# A nanobody against the helical face of ribosomal protein S20

Let's begin with the surface our nanobody covers. It belongs to ribosomal protein S20 from an unclassified Microvirus, and it is mostly helical: a stretch of hydrophobic side chains and a tyrosine, bordered by polar and charged residues.

Here is the target: MRNNIKKTKLNSVNKQKITIFVSQKQKQMIQNNNINHKKLIRAKQLVTQVYKQIIQLQLKGLPTNNTLLTKLNNALRLETHYQKYSLIPKY

And here is the starting nanobody: QVQLQESGGGLVQAGGSLRLSCAASGRTSGLIGMGWFRQAPGKEREFVTAIILRDGSTNYADSVKGRFTISRDNAKNTAYLQMNSLKPEDTAVYYCAGATISRGRPLFPSRYWGQGTQVTVSS

Here is the predicted structure of the unmutated complex.
């Protein structure tokens, strides 16, 4: 009886540790998803901002400079990256 | 290679309305903006309006603010120009313009023109 109670308590402690680990992992995945979603929103804003600048230059008949093209390329790469990782950690 | 097909020009009396359309086809995945320019006889081509396709924000020449409205339908790659309260001074050939950024390496900005459509506003 005491040995059975000790085994039962040990199994209960192991179940508590597993539950805490799953909850901590779940919380970490939610936090990571939120961070990636915020970064995705920022990347989309940067793409739109640079598009506006490029279109304004085109409307004035002015050339698009390499600085704007570099900003656009970087913003597009960030958007692609965080679009891929913002929605699904995921099983 | 983007093709722009314009429609909707014609003859109208002063105070009347017209609606222009511009449909983009071909390699439209890089299309970021659409708009109109116009050219009256003996004058340089001038900016009328543009729309940014991603967020729908617009820009208008001062001479058309409050009378003209640009809109878009991204599913059709089409921009629309509603022209109200037309004046004889609005008489011109109206050219659709499309702004693109190629997503190749390196990125290539380009601007494309439609064939032009005549708008004539009589007194």
């Amino acid at each position: 009886m005491r040995n059975n109670i000790k085994k039962t308590k040990l199994n209960s402690v192991n179940k508590q540790k597993i539950t805490i680990f799953v909850s901590q992992k779940q919380k970490q995945m939610i936090q990571n998803n939120n961070i990636n979603h915020k970064k995705l929103i920022r990347a989309k804003q940067l793409v739109t901002q640079v598009y506006k600048q490029i279109i304004q230059l085109q409307l004035k008949g002015l050339p698009t400079n390499n600085t704007l093209l570099t900003k656009l390329n970087n913003a597009l790469r960030l958007e692609t990256h965080y679009q891929k990782y913002s929605l699904i950690p995921k099983y | 290679q983007v093709q722009l097909q314009e429609s909707g020009g014609g003859l109208v009396q002063a105070g009347g309305s017209l609606r222009l359309s511009c449909a983009a086809s071909g390699r439209t995945s890089g299309l970021i903006g659409m708009g109109w320019f116009r050219q009256a006889p003996g004058k340089e081509r001038e900016f009328v309006t543009a729309i940014i396709l991603r967020d729908g924000s617009t820009n208008y020449a001062d001479s058309v603010k409050g009378r003209f409205t640009i809109s878009r339908d991204n599913a059709k790659n089409t921009a629309y120009l509603q022209m109200n309260s037309l004046k004889p001074e609005d008489t011109a050939v109206y050219y659709c313009a499309g702004a693109t950024i190629s997503r190749g390496r390196p990125l290539f900005p380009s601007r494309y023109w439609g064939q032009g459509t005549q708008v004539t506003v009589s007194s």

Numbering runs sequentially along each chain, with no antibody scheme. Every structure and outcome here is computed, and none has been checked by experiment.

All three binder CDRs reach the target, and framework residues Phe37 and Phe47 rest against target Leu59. Each variant is made from the best design so far, the incumbent, and its substitutions carry forward only if it wins.

## 1. Positions 54 and 107

We start by changing binder arginine 54 to tryptophan and leucine 107 to glutamate. Arg54, in CDR2, lies against target Val47 and Tyr51 and forms a salt bridge with Glu79, near the like-charged Lys44. Leu107, in CDR3, touches target Leu72 and Asn73.

Under these substitutions, predicted affinity goes down. No reliable pose emerges. Losing the salt bridge or putting a charge against a leucine could each be responsible.

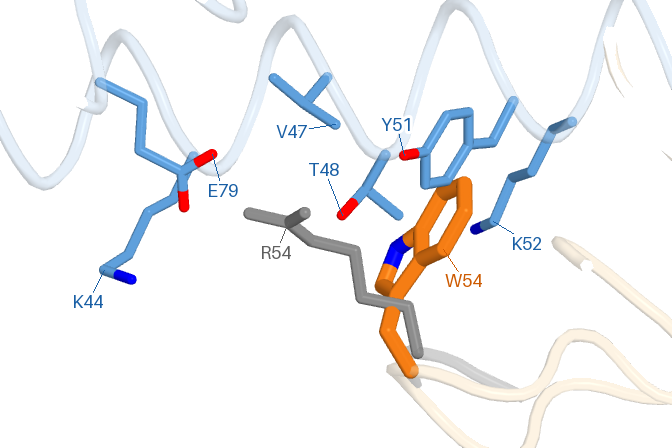
Arginine 54 to tryptophan, with the old side chain gray, the new one orange, and target residues including Tyr51 and Glu79 blue. Here and below, any dashes link polar atoms that lie close in one sampled model; some don't hold up in repeat predictions, and the text doesn't count them.

## 2. Positions 100, 101 and 111

In CDR3, we change threonine 100 to valine, isoleucine 101 to phenylalanine and arginine 111 to histidine. Thr100 grazes target Gln58, Ile101 meets target Ile54 and Leu72, and Arg111 leans on Gln58 and hydrogen-bonds to its backbone.

Judged against the incumbent, the trio confers diminished predicted binding. The binder's placement becomes uncertain. Perhaps histidine cannot reach that backbone, or phenylalanine crowds its neighbours.

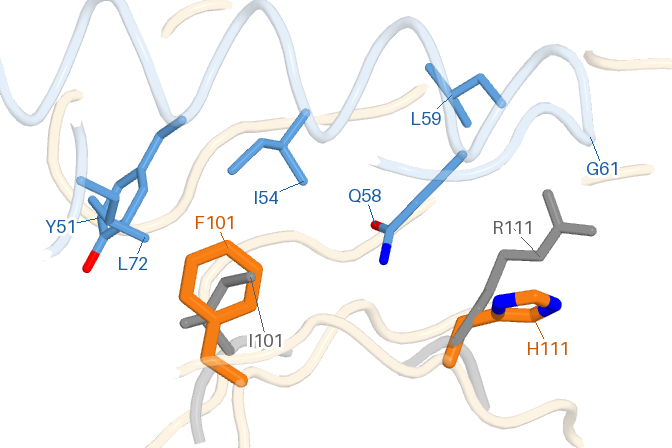
Isoleucine 101 to phenylalanine and arginine 111 to histidine, with target Ile54, Gln58 and Leu72.

## 3. Positions 99, 103 and 106

Still in CDR3, take alanine 99 to phenylalanine, arginine 103 to tyrosine and proline 106 to glycine. Ala99 touches target Ile55, Arg103 brushes target Tyr51 and Leu76, and Pro106 has no consistent partner.

This form is predicted to grip more tightly, and becomes the incumbent. Phe99 spreads over target Ile55, Gln58 and Leu59, while Tyr103 hydrogen-bonds to target Tyr51 and rests on Leu76. The rings plausibly cover more hydrophobic surface, though I can't credit any one substitution.

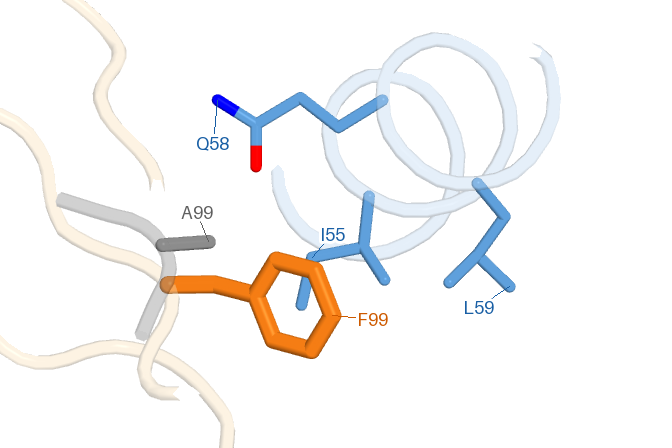
Alanine 99 to phenylalanine, with target Ile55, Gln58 and Leu59.

## 4. Position 102

Now consider serine 102 to aspartate, at a CDR3 position without lasting target contact.

The way I see it, this is a predicted gain for binding, and we keep it. Asp102 only skims target Pro63, Thr64 and Leu69, which hardly explains the gain. It may favor a useful loop shape.

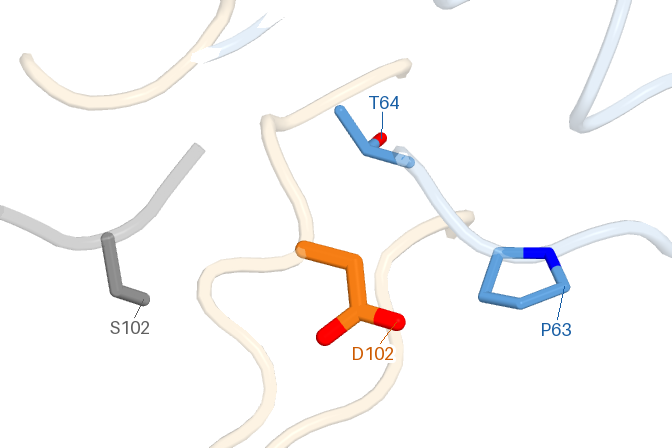
Serine 102 to aspartate, with target Pro63 and Thr64.

## 5. Positions 32, 101 and 110

Here we change isoleucine 32 to leucine, isoleucine 101 to leucine and serine 110 to alanine. Ile32, in CDR1, sits against target Tyr51, Ile54 and Ile55. In CDR3, Ile101 also meets Ile54, and Ser110 grazes target Gln58.

Following these substitutions, the modelled complex is far less stable. It has no dependable pose. Leucine is about as hydrophobic as isoleucine, so side-chain shape may matter, as may the lost serine hydroxyl.

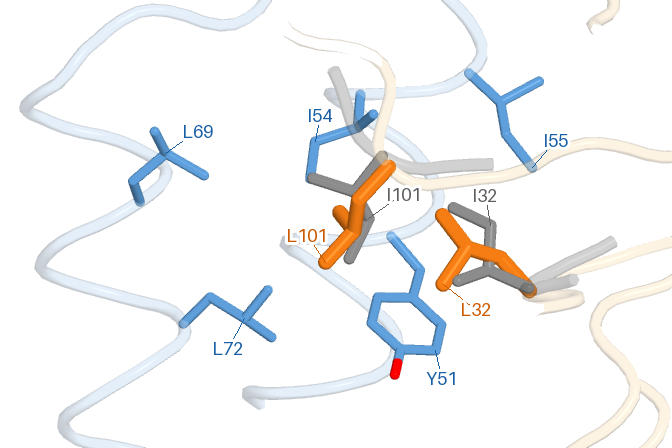
Isoleucines 32 and 101 to leucine, with target Tyr51, Ile54 and Ile55.

## 6. Positions 99 and 102

Next come phenylalanine 99 to proline and aspartate 102 to asparagine. Phe99 covers target Ile55 and Leu59, and Asp102 skims target Pro63, Thr64 and Leu69.

This variant shows poorer predicted binding. Pro99 keeps both partners, but Asn102 has none, and the binder shifts. Its framework picks up target Gln56 and Lys60, while its Arg111 loses the hydrogen bond to target Gln58. I suspect a reshaped CDR3.

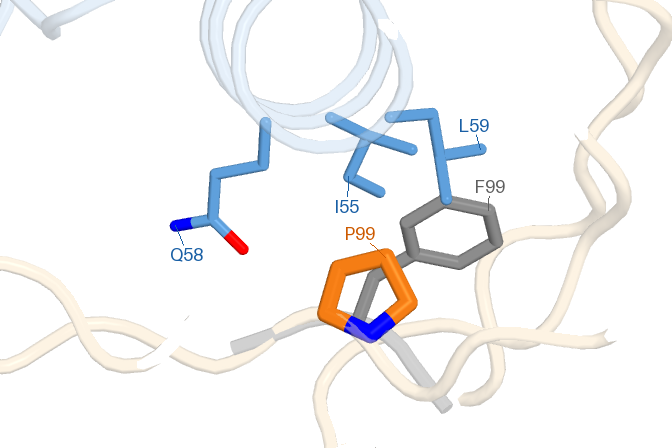
Phenylalanine 99 to proline, with target Ile55, Gln58 and Leu59.

## 7. Positions 52 and 111

Take isoleucine 52 to glutamate and arginine 111 to methionine. Ile52, in CDR2, nestles against target Thr48, Tyr51 and Lys52, and Arg111 bonds to the backbone of target Gln58.

Under this pair, predicted affinity drops sharply. No clear pose remains. Glutamate might seem suited to a nearby lysine, but it probably sacrifices hydrophobic packing, and methionine's side chain cannot donate a hydrogen bond.

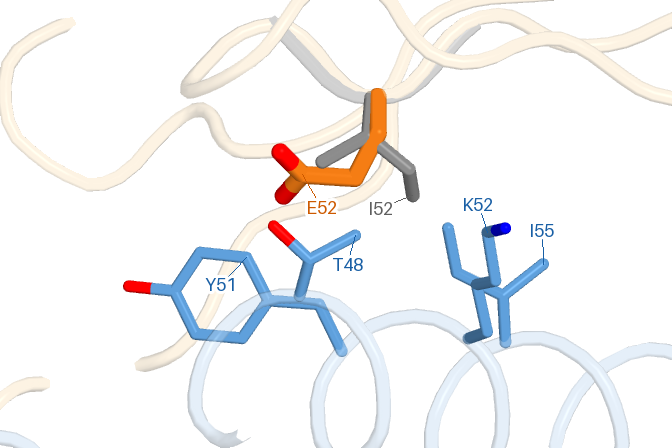
Isoleucine 52 to glutamate, with target Thr48, Tyr51 and Lys52.

## 8. Position 99

What about phenylalanine 99 to methionine alone? The ring lies on target Ile55 and Leu59.

Against the incumbent, this confers greatly diminished predicted binding. The binder cannot be placed reliably. A flexible chain may be a poor stand-in for a flat ring, although alanine and proline both allow a pose, so the contacts don't fully explain this.

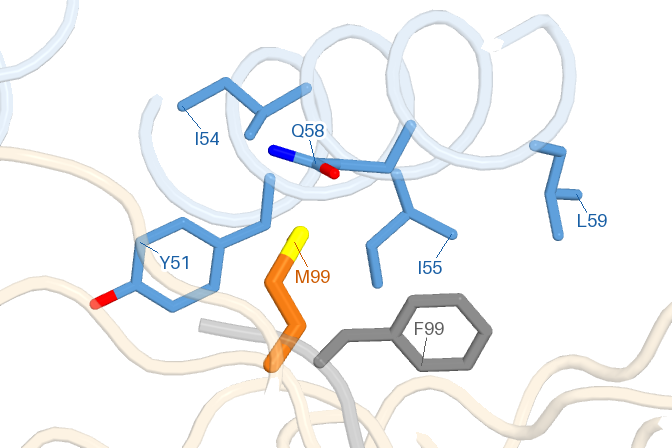
Phenylalanine 99 to methionine, with target Ile55, Gln58 and Leu59.

## 9. Positions 55 and 103

Now we change aspartate 55 to tyrosine and tyrosine 103 to valine. Asp55, in CDR2, touches and hydrogen-bonds to target Thr48. Tyr103, in this incumbent, rests on target Leu69.

This form is expected to grip less tightly. Tyr55 reaches target Lys44 and Val47 and hydrogen-bonds to Glu79, but binder Arg54 loses Val47, and Val103 has no regular partner. The new ring may intrude on the arginine's site, and valine may be too short.

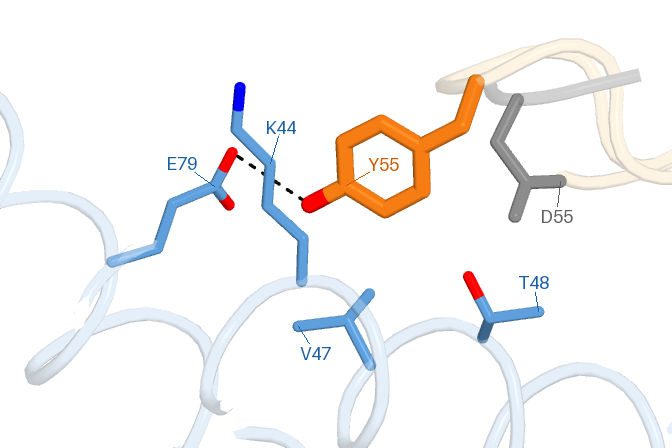
Aspartate 55 to tyrosine, with target Lys44, Val47, Thr48 and Glu79.

## 10. Position 54

Here is arginine 54 to isoleucine by itself. The arginine lies along target Val47 and Tyr51 and pairs with Glu79, close to Lys44.

As I read it, this is a large loss for predicted binding. The pose becomes uncertain. Arginine's reach and salt bridge apparently outweigh any repulsion from the lysine.

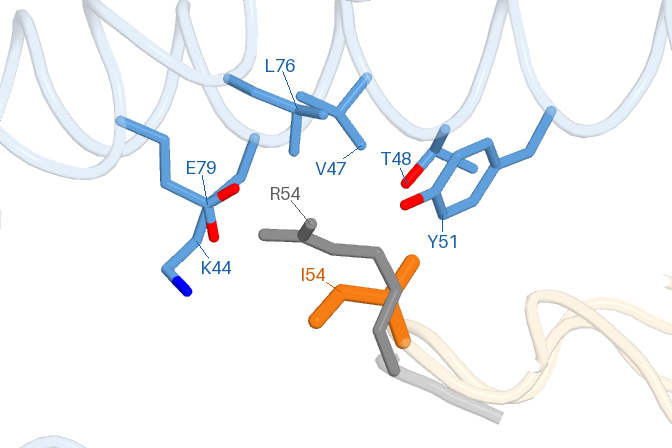
Arginine 54 to isoleucine, with target Lys44, Val47, Tyr51 and Glu79.

## 11. Positions 33 and 107

Next are glycine 33 to alanine and leucine 107 to arginine. Gly33, in CDR1, brushes target Ile55, and Leu107 by now has no consistent contact.

Following these substitutions, the modelled complex is more stable, so both carry forward. The contacts don't explain it: Ala33 still only brushes Ile55, Arg107 finds no steady partner, and binder Ile32 and Phe99 lose target Ile54 and Leu59, respectively. Alanine might stiffen its loop.

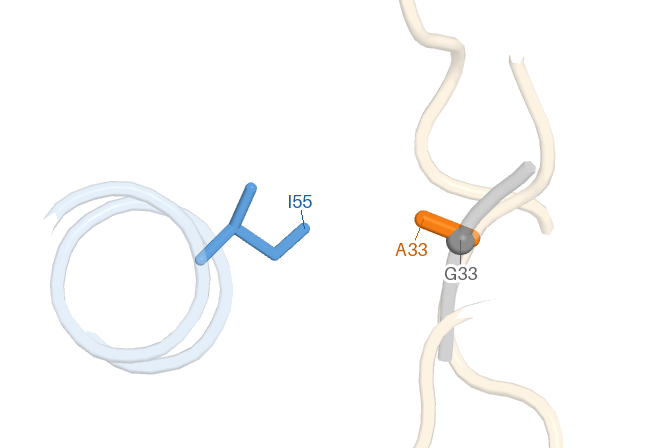
Glycine 33 to alanine, with target Ile55.

## 12. Positions 52, 54 and 59

In CDR2, we change isoleucine 52 to tryptophan, arginine 54 to asparagine and asparagine 59 to aspartate. Ile52 meets target Tyr51 and Lys52, Arg54 pairs with target Glu79, and Asn59 grazes target Gln56.

The variant shows far poorer predicted binding. No convincing pose appears. The missing arginine could suffice, though tryptophan's bulk or the added charge may contribute.

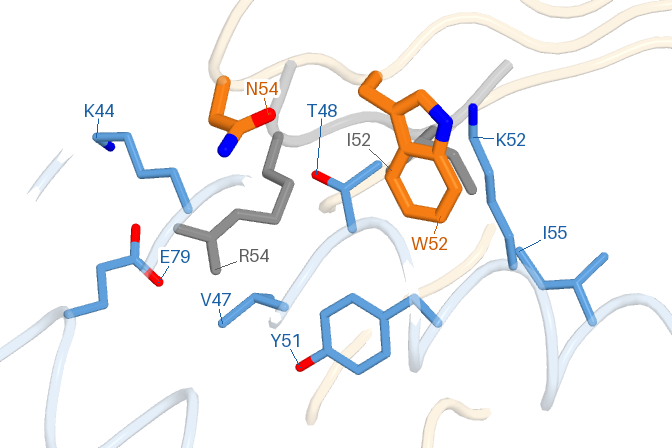
Isoleucine 52 to tryptophan and arginine 54 to asparagine, with target Tyr51, Lys52 and Glu79.

## 13. Position 102

Consider aspartate 102 to proline. The aspartate makes only glancing contact with target Pro63 and Thr64.

Under this substitution, computed affinity falls steeply. Pro102 has no lasting contact, and binder Tyr103 loses target Leu69, although Phe99 regains target Leu59. Proline's constrained backbone probably bends the loop unfavorably.

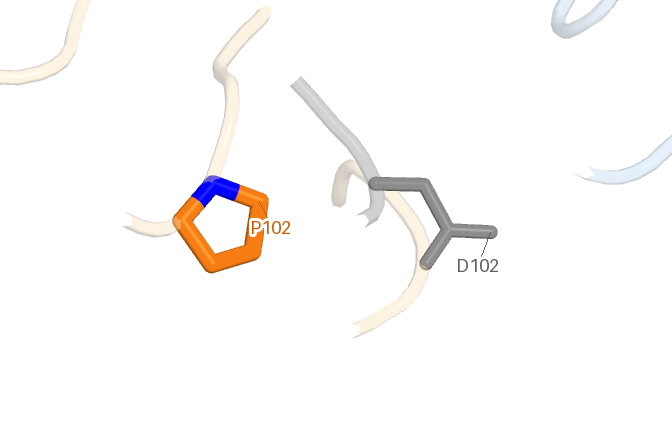
Aspartate 102 to proline, with no target residue near enough to draw.

## 14. Positions 32 and 54

Now take isoleucine 32 to threonine and arginine 54 to asparagine. Ile32 touches target Tyr51 and Ile55, and Arg54 spans target Val47, Tyr51 and Glu79.

Compared with the incumbent, the pair confers much weaker predicted binding. The binder's position is unresolved. Both replacements are smaller and polar, so they likely strip packing from Tyr51 as well as removing the salt bridge.

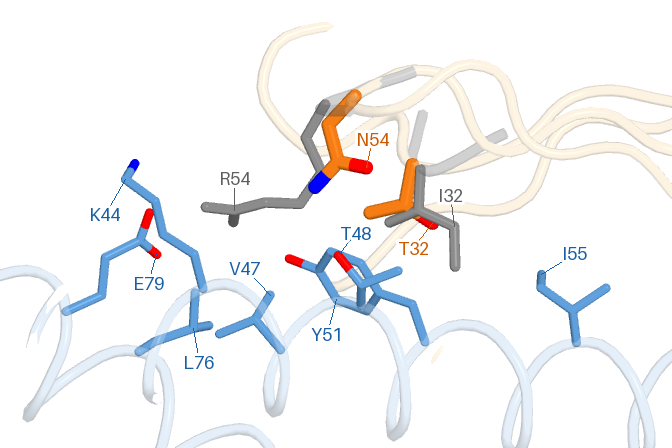
Isoleucine 32 to threonine and arginine 54 to asparagine, with target Tyr51, Ile55 and Glu79.

## 15. Positions 99, 110 and 111

We change phenylalanine 99 to tyrosine, serine 110 to glycine and arginine 111 to glutamate. Phe99 rests on target Ile55, Ser110 grazes target Gln58, and Arg111 bonds to that glutamine's backbone.

This form is predicted to grip far less tightly. It yields no trustworthy pose. Glutamate cannot replace arginine as a hydrogen-bond donor, but a buried hydroxyl or a looser loop could also be responsible.

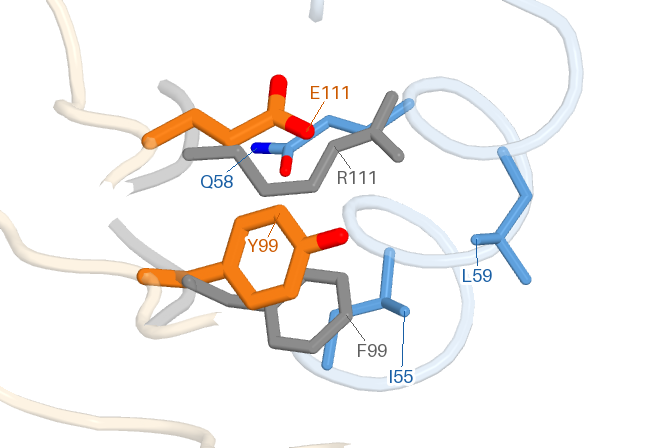
Phenylalanine 99 to tyrosine and arginine 111 to glutamate, with target Ile55, Gln58 and Leu59.

## 16. Positions 32, 99 and 110

Here come isoleucine 32 to leucine, phenylalanine 99 to isoleucine and serine 110 to lysine. Ile32 and Phe99 share target Ile55, Ile32 also meets target Tyr51, and Ser110 brushes target Gln58.

To my eye, this is a heavy loss for predicted binding. Without a reliable pose, I can only suggest that reshaping two side chains around Ile55 spoils the fit, with lysine's part unknown.

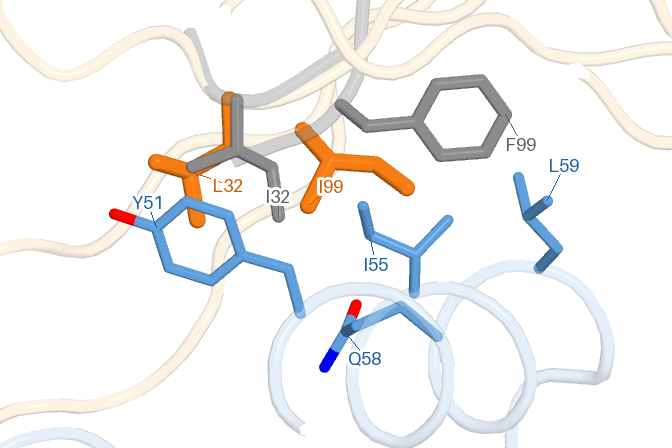
Isoleucine 32 to leucine and phenylalanine 99 to isoleucine, with target Tyr51 and Ile55.

## 17. Position 55

What about aspartate 55 to histidine? The aspartate touches and hydrogen-bonds to target Thr48.

Following this substitution, the computed complex is less stable. His55 hydrogen-bonds to target Thr48 and Glu79 and lies against Lys44 and Val47, while binder Arg54 trades target Val47 for Leu76. As with tyrosine, a ring here seems to displace the arginine, and the added contacts don't compensate.

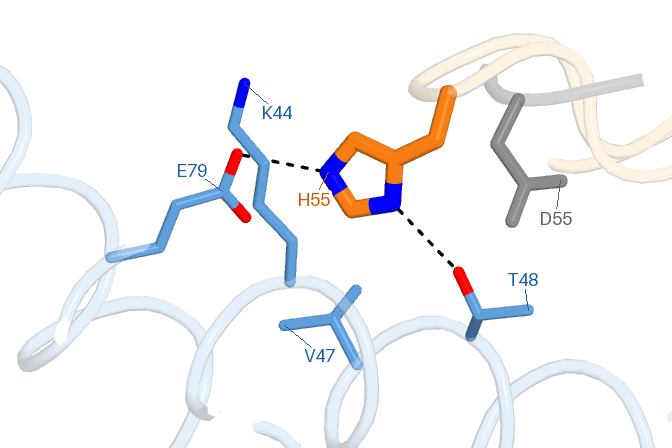
Aspartate 55 to histidine, with target Lys44, Val47, Thr48 and Glu79.

## 18. Positions 101, 102 and 103

Along CDR3, we change isoleucine 101 to leucine, aspartate 102 to alanine and tyrosine 103 to isoleucine. Ile101 meets target Ile54, Asp102 skims target Pro63 and Thr64, and Tyr103 rests on target Leu69.

This variant shows poorer binding in the prediction. Leu101 reaches target Tyr51, Ile54 and Leu72, but Ala102 has no regular partner and Ile103 only grazes target Leu69 and Leu72. Those losses may outweigh leucine's broader contact.

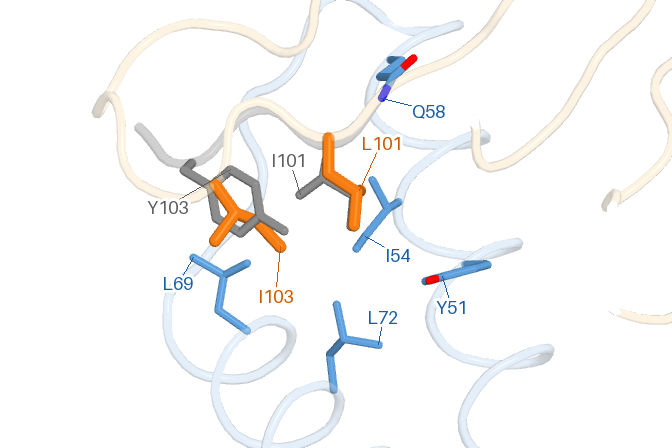
Isoleucine 101 to leucine and tyrosine 103 to isoleucine, with target Ile54, Leu69 and Leu72.

## 19. Positions 54 and 111

Take arginine 54 to isoleucine and arginine 111 to glutamine. The first pairs with target Glu79, and the second bonds to the backbone of target Gln58.

Under these substitutions, predicted affinity goes far down. No dependable pose emerges. Isoleucine at 54 is very costly alone, so we can't tell what glutamine contributes.

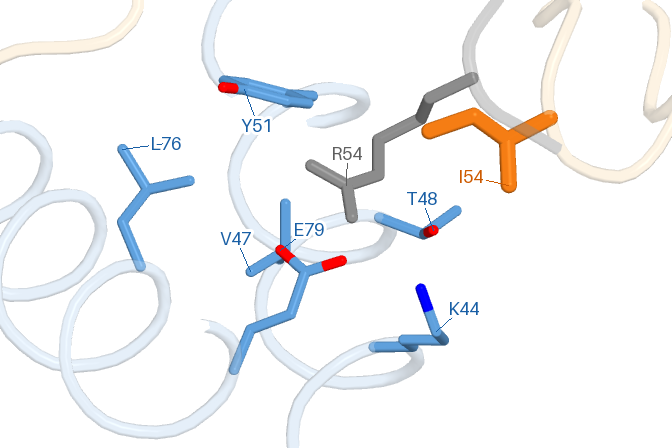
Arginine 54 to isoleucine, with target Val47, Tyr51 and Glu79.

## What this target wants

The best design overall is variant 11: QVQLQESGGGLVQAGGSLRLSCAASGRTSGLIAMGWFRQAPGKEREFVTAIILRDGSTNYADSVKGRFTISRDNAKNTAYLQMNSLKPEDTAVYYCAGFTIDYGRGRFPSRYWGQGTQVTVSS

It carries glycine 33 to alanine, alanine 99 to phenylalanine, serine 102 to aspartate, arginine 103 to tyrosine, proline 106 to glycine and leucine 107 to arginine. Its predicted binding is far better than the starting design's, with moderate confidence in the interface.

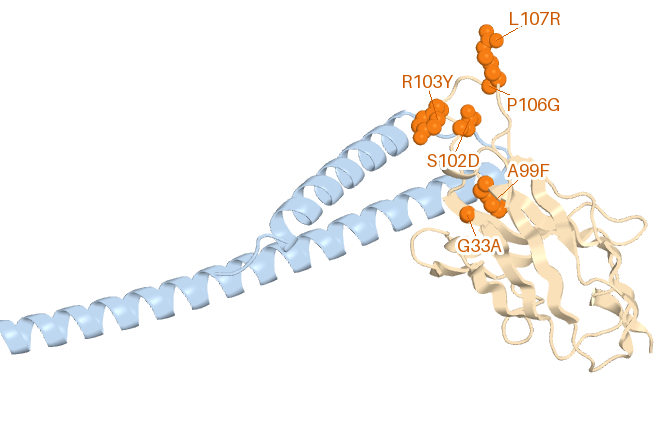
The final complex, with the target pale blue, the binder pale orange, and side chains changed from the start as orange spheres.

The predictions favor a hydrophobic centre: binder Ile32 and Ile52 around target Tyr51, Phe99 on target Ile55, Ile101 on target Ile54, Tyr103 on target Leu69, and the framework's Phe37 and Phe47 on target Leu59. Of these, only position 99 is tested alone, and there phenylalanine far outdoes methionine.

Around that centre, they favor specific polar partners: a long, positive Arg54 for target Glu79, a compact Asp55 for target Thr48, and hydrogen bonds to target Gln58 from Arg111 and the backbone of Thr100. Arg111 only changes alongside other residues, so its case is less certain than Arg54's. Aspartate is also favored at binder position 102, despite scarcely reaching the target.

In the binder, then, the predictions argue against replacing Arg54, putting a ring at 55 or proline at 102, and assuming that one hydrophobic side chain can stand in for another.